# A nanobody against a Moraxella DUF11 domain

The target was a DUF11 domain-containing protein from Moraxella, and the sequence used may represent just one domain of it. The binding site consisted mainly of β-strands, with a short helical stretch and loop residues alongside. No experiments informed this work: all structures and effects on binding were computed predictions.

Target sequence: MTVSPPQTPQQGSSAGIWSVVNAFIVQNINGQETLTPINADTTVKSGDTLEYQGLFTNNSPERVRSMEVTLSIADGLVLVGGIHPKFPHATIDGSRFTRSPIRANIGGQVQELPLSDYKALRWTLEDIGIGGTSVVKYRARLK

Starting nanobody sequence: EVQLVESGGGLVQAGGSLRLSCVASGILSSDHFLAWYRQPPGNERDWVATISEIMTALADSVKGRFTVSRDNAKNTLYLQMNSLEPEDTATYYCWDPQRKIWGQGTLVTVSS

Predicted complex (target, then binder):
Amino acid sequence: MTVSPPQTPQQGSSAGIWSVVNAFIVQNINGQETLTPINADTTVKSGDTLEYQGLFTNNSPERVRSMEVTLSIADGLVLVGGIHPKFPHATIDGSRFTRSPIRANIGGQVQELPLSDYKALRWTLEDIGIGGTSVVKYRARLK
Amino acid sequence: EVQLVESGGGLVQAGGSLRLSCVASGILSSDHFLAWYRQPPGNERDWVATISEIMTALADSVKGRFTVSRDNAKNTLYLQMNSLEPEDTATYYCWDPQRKIWGQGTLVTVSS
Repeated sequence: MTVSPPQTPQQGSSAGIWSVVNAFIVQNINGQETLTPINADTTVKSGDTLEYQGLFTNNSPERVRSMEVTLSIADGLVLVGGIHPKFPHATIDGSRFTRSPIRANIGGQVQELPLSDYKALRWTLEDIGIGGTSVVKYRARLK
Repeated sequence: EVQLVESGGGLVQAGGSLRLSCVASGILSSDHFLAWYRQPPGNERDWVATISEIMTALADSVKGRFTVSRDNAKNTLYLQMNSLEPEDTATYYCWDPQRKIWGQGTLVTVSS
């Protein structure tokens, strides 16, 4: 008895959550910020600022009340900002996540840790309606 | 040709743990997405988790209990399932959205 393969989701969509991560070079051209997509033909140089965008589309027949999304800061990059939605949880050690901005006692003073210490960002995305898309973003610089 | 083969399913009591594996033939690129779905008996396939090199995402019903990971040297996707509940009973499938390929599935049964 041969078991049939599972049914393939509809063309151009899958049941549940469709996910993609896109990367862009952030450039300032004539005082205006421009995002240039990174693809196989794109050269990225040390010192360039990149924007990563995670897009999550609800292709299910039901509203998604919440989901957890974690984006790592890719190897060779240093987080510099552009974080959306604001105030995600973040980690500096790869395991413990704390609501950002992360603070520590330094020399008797509570101070925010620099973004360059962050290794990953974690959001809880809420209330993604049927067919809706939620976006998370950050910006990082290539070392 | 690319194939996905799941393993690690079985019968486990509530509160227990299982680790599922999905072995992919072929080389996985760094920006390649892989996903876990599950199909409870008599129901449609539900999304569970997605992973790429820099991203993981988990359905609300499994966050805090399940962890998704990958081992690129072995072309293997893992789903670590802890604190299992009877509602987690399902056939678990891995999915490659870029190649549009499903695995054959591995059955997980969680008894009370």

Residues were numbered sequentially along each chain, without an antibody numbering scheme. In the starting model, the nanobody's CDR2 loop lay along a target strand, with Ile54, Thr56 and Leu58 pairing backbone to backbone with the target's Ser72, Thr70 and Glu68, respectively. CDR1, CDR3 and the framework supplied further contacts.

Each candidate carried one nanobody mutation and was compared with the reference, meaning the best design up to that point.

## 1. p.Thr50Val

Thr50, in CDR2, only grazed the target's Ser19. Changing it to valine was predicted to impair binding severely, and no reliable complex emerged. Valine has nearly the shape of threonine but lacks its hydroxyl, so that polar group may have mattered, perhaps in supporting the loop.

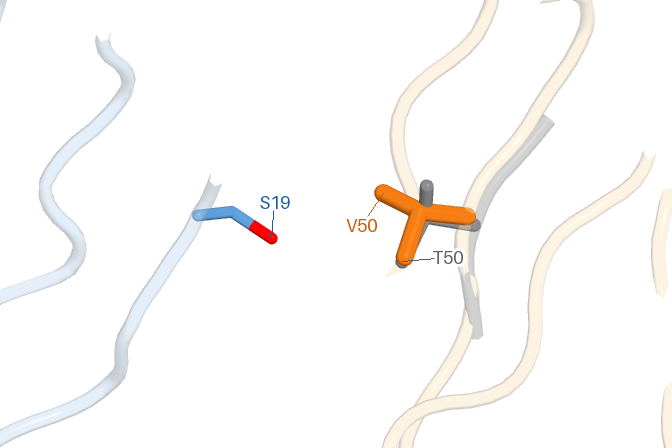
Close-up of p.Thr50Val near the target's Ser19, with the old side chain in gray, the new one in orange and target residues in blue. These views use one predicted model apiece and draw its polar contacts as dashes; the description keeps to bonds found in a majority of the models.

## 2. p.Leu58Ile

Leu58, also in CDR2, formed a main-chain hydrogen bond with the target's Glu68. Its isomer isoleucine was predicted to impair binding. The nanobody could not be placed with confidence, which left the cause uncertain, but isoleucine branches at the β-carbon and may have crowded the paired backbones.

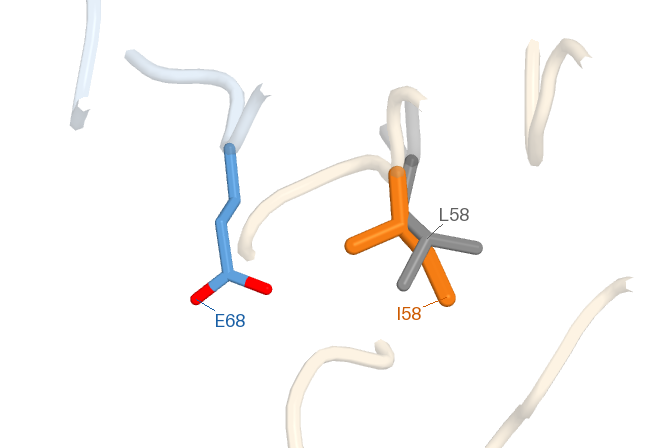
Close-up of p.Leu58Ile with the target's Glu68.

## 3. p.Ile54Phe

This candidate put phenylalanine in place of CDR2's Ile54, which nestled against the target's Val21, Tyr52 and Ala74 while pairing with Ser72. Binding was predicted to be greatly impaired, and the model gave no dependable arrangement. A broad, rigid ring probably did not fit the space that suited isoleucine.

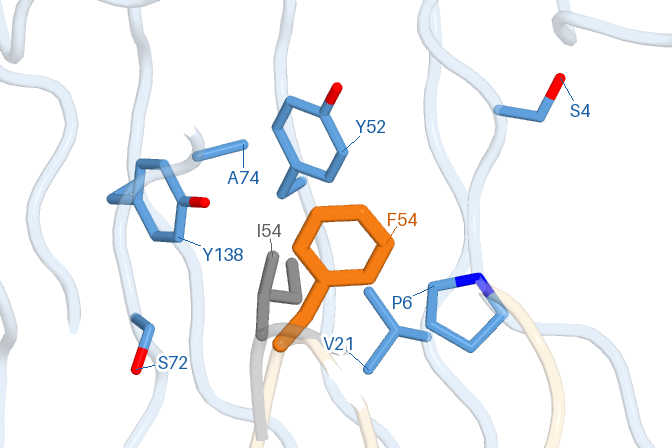
Close-up of p.Ile54Phe among target residues including Val21, Tyr52, Ser72 and Ala74.

## 4. p.Leu58Tyr

Here tyrosine replaced Leu58, the backbone partner of the target's Glu68. The mutation was predicted to improve binding, and this candidate became the reference. Tyr58 kept the same hydrogen bond and added no clear contact, so the contacts did not explain the gain. The position evidently had room for a larger side chain without β-branching.

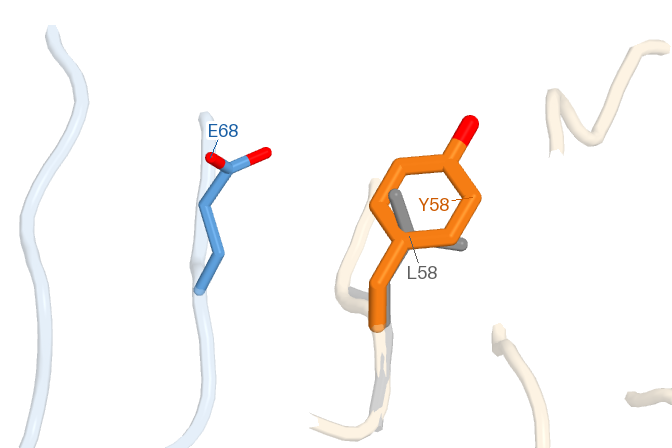
Close-up of p.Leu58Tyr with the target's Glu68.

## 5. p.Phe33Trp

Phe33, in CDR1, rested on the target's Ser19, Val20 and Val21. Enlarging it to tryptophan was predicted to impair binding sharply. Trp33 lay against the target's Trp18 and Ser19 and hydrogen-bonded to Ser19, including its backbone, but no longer pressed on the valines. Its bulk may have forced a poorer fit that the new hydrogen bonding could not offset.

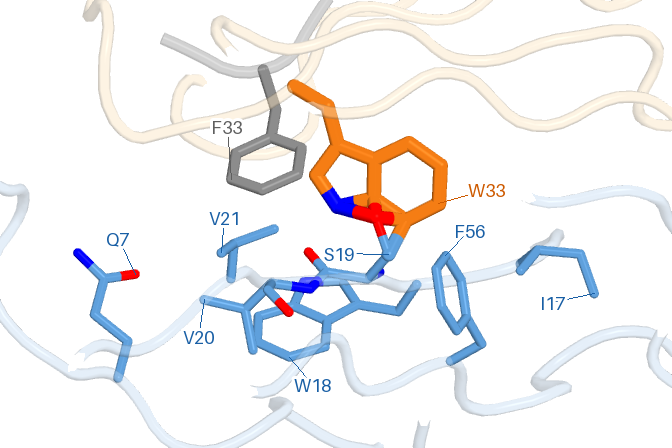
Close-up of p.Phe33Trp with target residues including Trp18, Ser19, Val20 and Val21.

## 6. p.Met55Ile

Met55, in CDR2, reached into a hydrophobic patch formed by the target's Val21, Phe56 and Leu71. With isoleucine there, the prediction was for heavily impaired binding. No trustworthy complex was obtained. Isoleucine is also nonpolar, but being shorter and branched, it probably could not follow methionine's path into the patch.

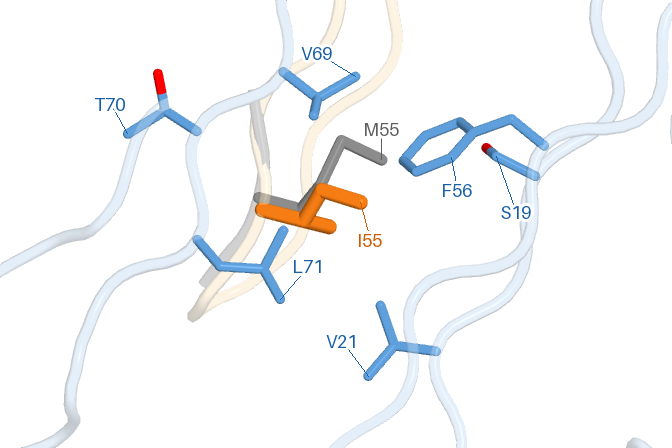
Close-up of p.Met55Ile with target residues including Val21, Phe56 and Leu71.

## 7. p.Ser52Thr

Ser52, in CDR2, had no persistent contact with the target. Threonine, which adds one methyl group, was predicted to impair binding severely, and the nanobody's placement became uncertain. Interface contacts offered no explanation, though the methyl may have disturbed the loop leading into Ile54 and Met55.

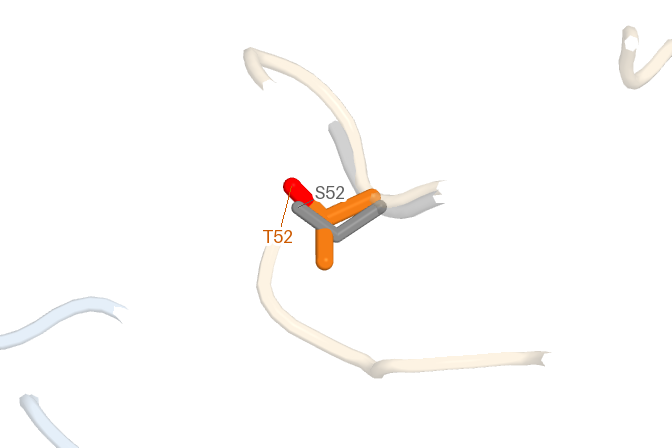
Close-up of p.Ser52Thr, with no target residue near enough to be drawn.

## 8. p.Ala57Leu

The methyl group of Ala57, in CDR2, sat against the target's Val69. Extending it to leucine was predicted to cause a large impairment of binding, with no credible bound arrangement. Because this residue lay within the paired stretch, a bigger side chain could have held the strands apart.

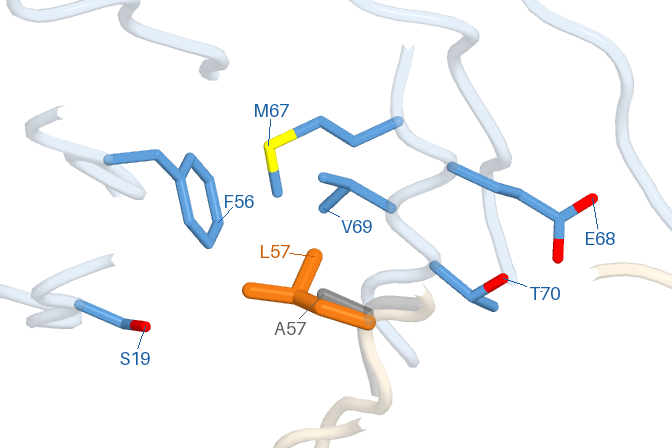
Close-up of p.Ala57Leu laid onto the reference's pose, with target residues including Met67, Val69 and Thr70.

## 9. p.Thr50Ile

This candidate exchanged Thr50, with its faint contact to the target's Ser19, for isoleucine. Binding was predicted to be strongly impaired, and the complex could not be modelled reliably. Like valine, isoleucine kept the β-branch and removed the hydroxyl, again suggesting a role for the polar group.

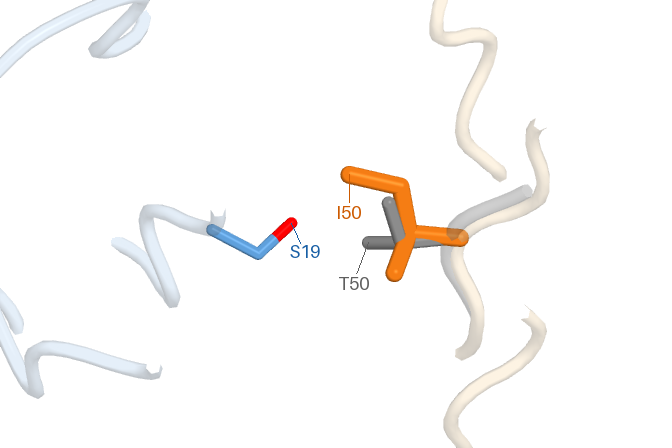
Close-up of p.Thr50Ile near the target's Ser19.

## 10. p.Ala57Tyr

Tyrosine was next substituted for Ala57, the neighbor of the target's Val69. It was predicted to impair binding greatly and yielded no convincing complex. With aliphatic and aromatic replacements faring alike, lack of space was the simplest inference.

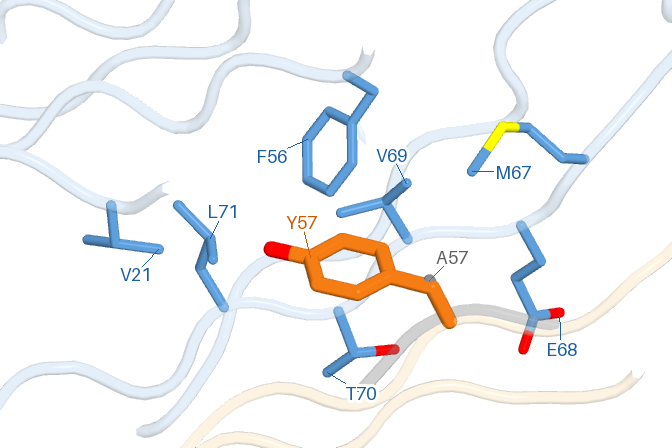
Close-up of p.Ala57Tyr laid onto the reference's pose, with target residues including Phe56, Val69 and Leu71.

## 11. p.Thr50Leu

Leucine, which has no β-branch, replaced Thr50 at its light contact with the target's Ser19. A large impairment of binding was predicted. Leu50 only brushed the target's Ile17 and Ser19. Elsewhere, the nanobody's Ile54 gained contact with Leu71, its Met55 with Val69, and its Asp60 formed a backbone hydrogen bond with Ser66.

These additions did not account for the outcome, a reminder that more contacts need not mean a better design. What every replacement at position 50 shared was the loss of the hydroxyl.

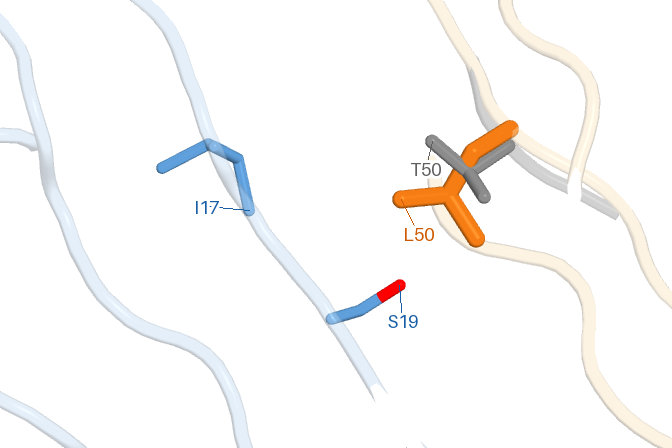
Close-up of p.Thr50Leu with the target's Ile17 and Ser19.

## 12. p.Phe33Ile

Isoleucine took the place of Phe33, whose ring lay across the target's Ser19, Val20 and Val21. This was predicted to improve binding, and the candidate became the reference, carrying Ile33 and Tyr58. Ile33 made only glancing contact with Ser19 and Val20, so direct packing did not explain the gain. Taken with the tryptophan result, it suggested that less bulk here let the rest of the interface settle more comfortably.

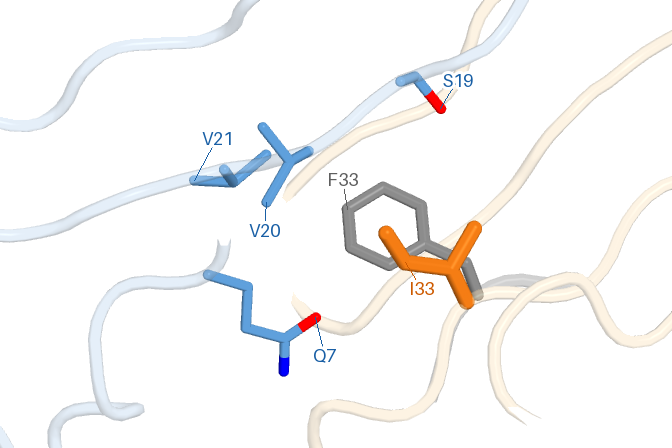
Close-up of p.Phe33Ile with target residues including Ser19, Val20 and Val21.

## 13. p.Ser52Thr

In the new reference, Ser52 just reached the target's Val21, and threonine was tried in this setting. It was predicted to impair binding severely. Thr52 touched Val21 just as lightly, but a hydrogen bond from the nanobody's Ile54 backbone to the target's Ser72 disappeared. This supported the idea that the extra methyl acted indirectly, by distorting CDR2.

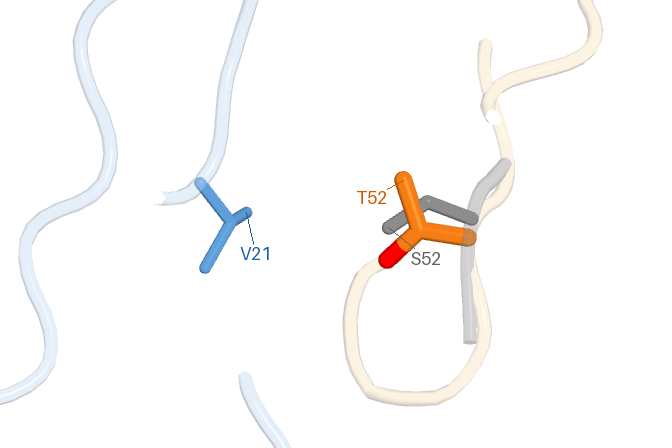
Close-up of p.Ser52Thr with the target's Val21.

## 14. p.Tyr58Arg

Tyr58 held the target's Glu68 through its backbone. Replacing it with arginine was predicted to improve binding, making this candidate the reference. Arg58 preserved the backbone bond, lay along the Glu68 side chain and formed a salt bridge with it. That attraction apparently outweighed any repulsion from the target's nearby Arg122. Like leucine and tyrosine, arginine also left the β-carbon unbranched.

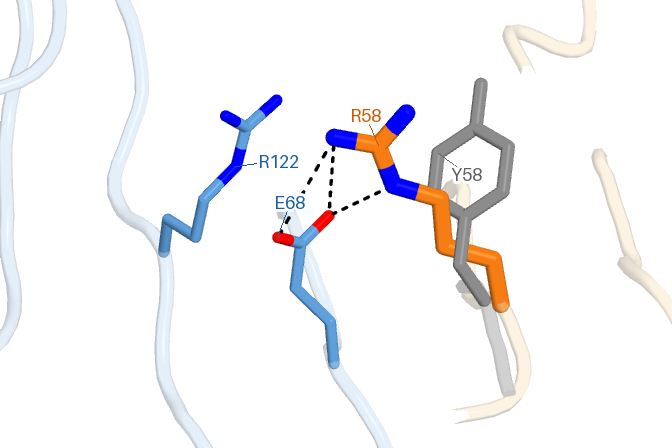
Close-up of p.Tyr58Arg with the target's Glu68 and Arg122.

## 15. p.Met55Leu

Leucine was introduced at Met55, which occupied the target's Val21, Phe56 and Leu71 patch. The mutation was predicted to impair binding, although Leu55 touched the same residues. The nanobody's Ile33 gained packing against Val20 and its Ile54 against Leu71, but Ile54 lost a backbone hydrogen bond to Ser72 and Arg58 lost its packing against Glu68. The branched side chain seemed to reach the patch only at the cost of shifting its neighbors.

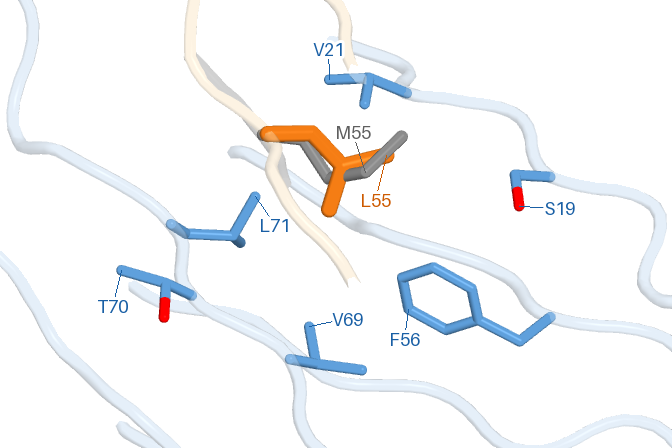
Close-up of p.Met55Leu with target residues including Val21, Phe56 and Leu71.

## 16. p.Met55Ala

This candidate trimmed Met55 to alanine, removing most of the side chain that met the target's Val21, Phe56 and Leu71. Binding was predicted to be greatly impaired, and no reliable complex remained. Alanine probably left the patch unfilled. Together, the mutations here pointed to a need for both reach and flexibility.

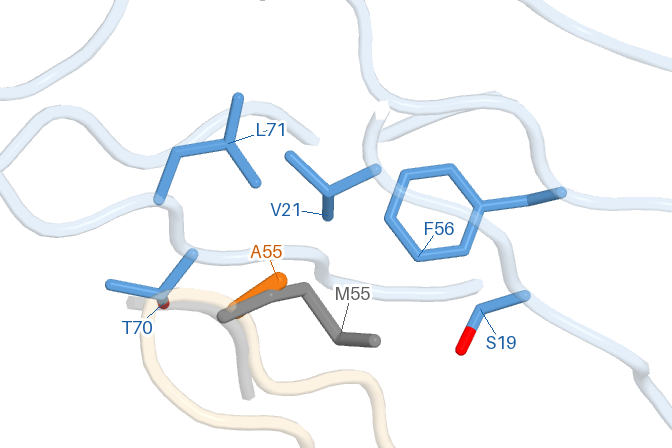
Close-up of p.Met55Ala with target residues including Val21, Phe56 and Leu71.

## The resulting design and the target's preferences

Candidate 14 was the best overall. It differed from the start by p.Phe33Ile and p.Leu58Arg, the latter reached by way of tyrosine. Its interface was modelled with confidence, and its predicted binding was greatly improved over the starting nanobody's.

Final nanobody sequence: EVQLVESGGGLVQAGGSLRLSCVASGILSSDHILAWYRQPPGNERDWVATISEIMTARADSVKGRFTVSRDNAKNTLYLQMNSLEPEDTATYYCWDPQRKIWGQGTLVTVSS

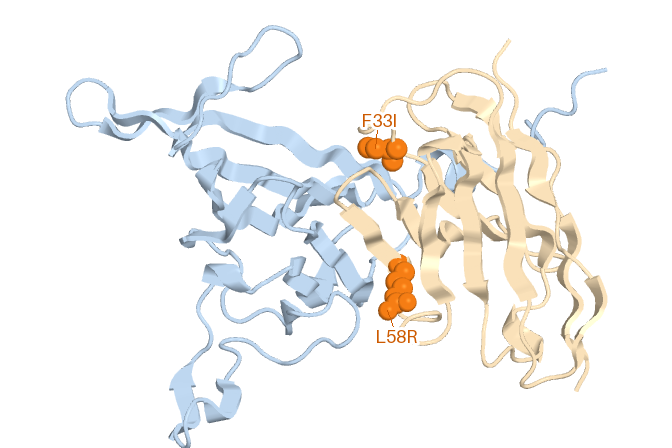
The whole final complex, with the target in pale blue, the nanobody in pale orange and side chains that differ from the start as orange spheres.

The predictions favored an interface built on CDR2, with nanobody positions 54, 56 and 58 pairing with the target's Ser72, Thr70 and Glu68. Along that stretch, they favored compact, nonpolar isoleucine at 54, long and flexible methionine at 55, small alanine at 57, and arginine at 58 to complement Glu68. Nearby, they preferred the small hydroxyl-bearing Thr50 and Ser52, and isoleucine over an aromatic ring at 33.

The framework completed the modelled interface, with Tyr37 against the target's Gly16, Trp47 against Ile17 and Met67, Asp60 at Ser66, and Lys63 at Glu68. These positions were not varied, so their preferences remained unknown.

The predictions argued against extra bulk at 33, 52, 54 and 57, nonpolar replacements at 50, shorter or branched side chains at 55, and β-branched isoleucine at 58. Overall, they favored side chains that fitted around the paired backbones without disturbing them.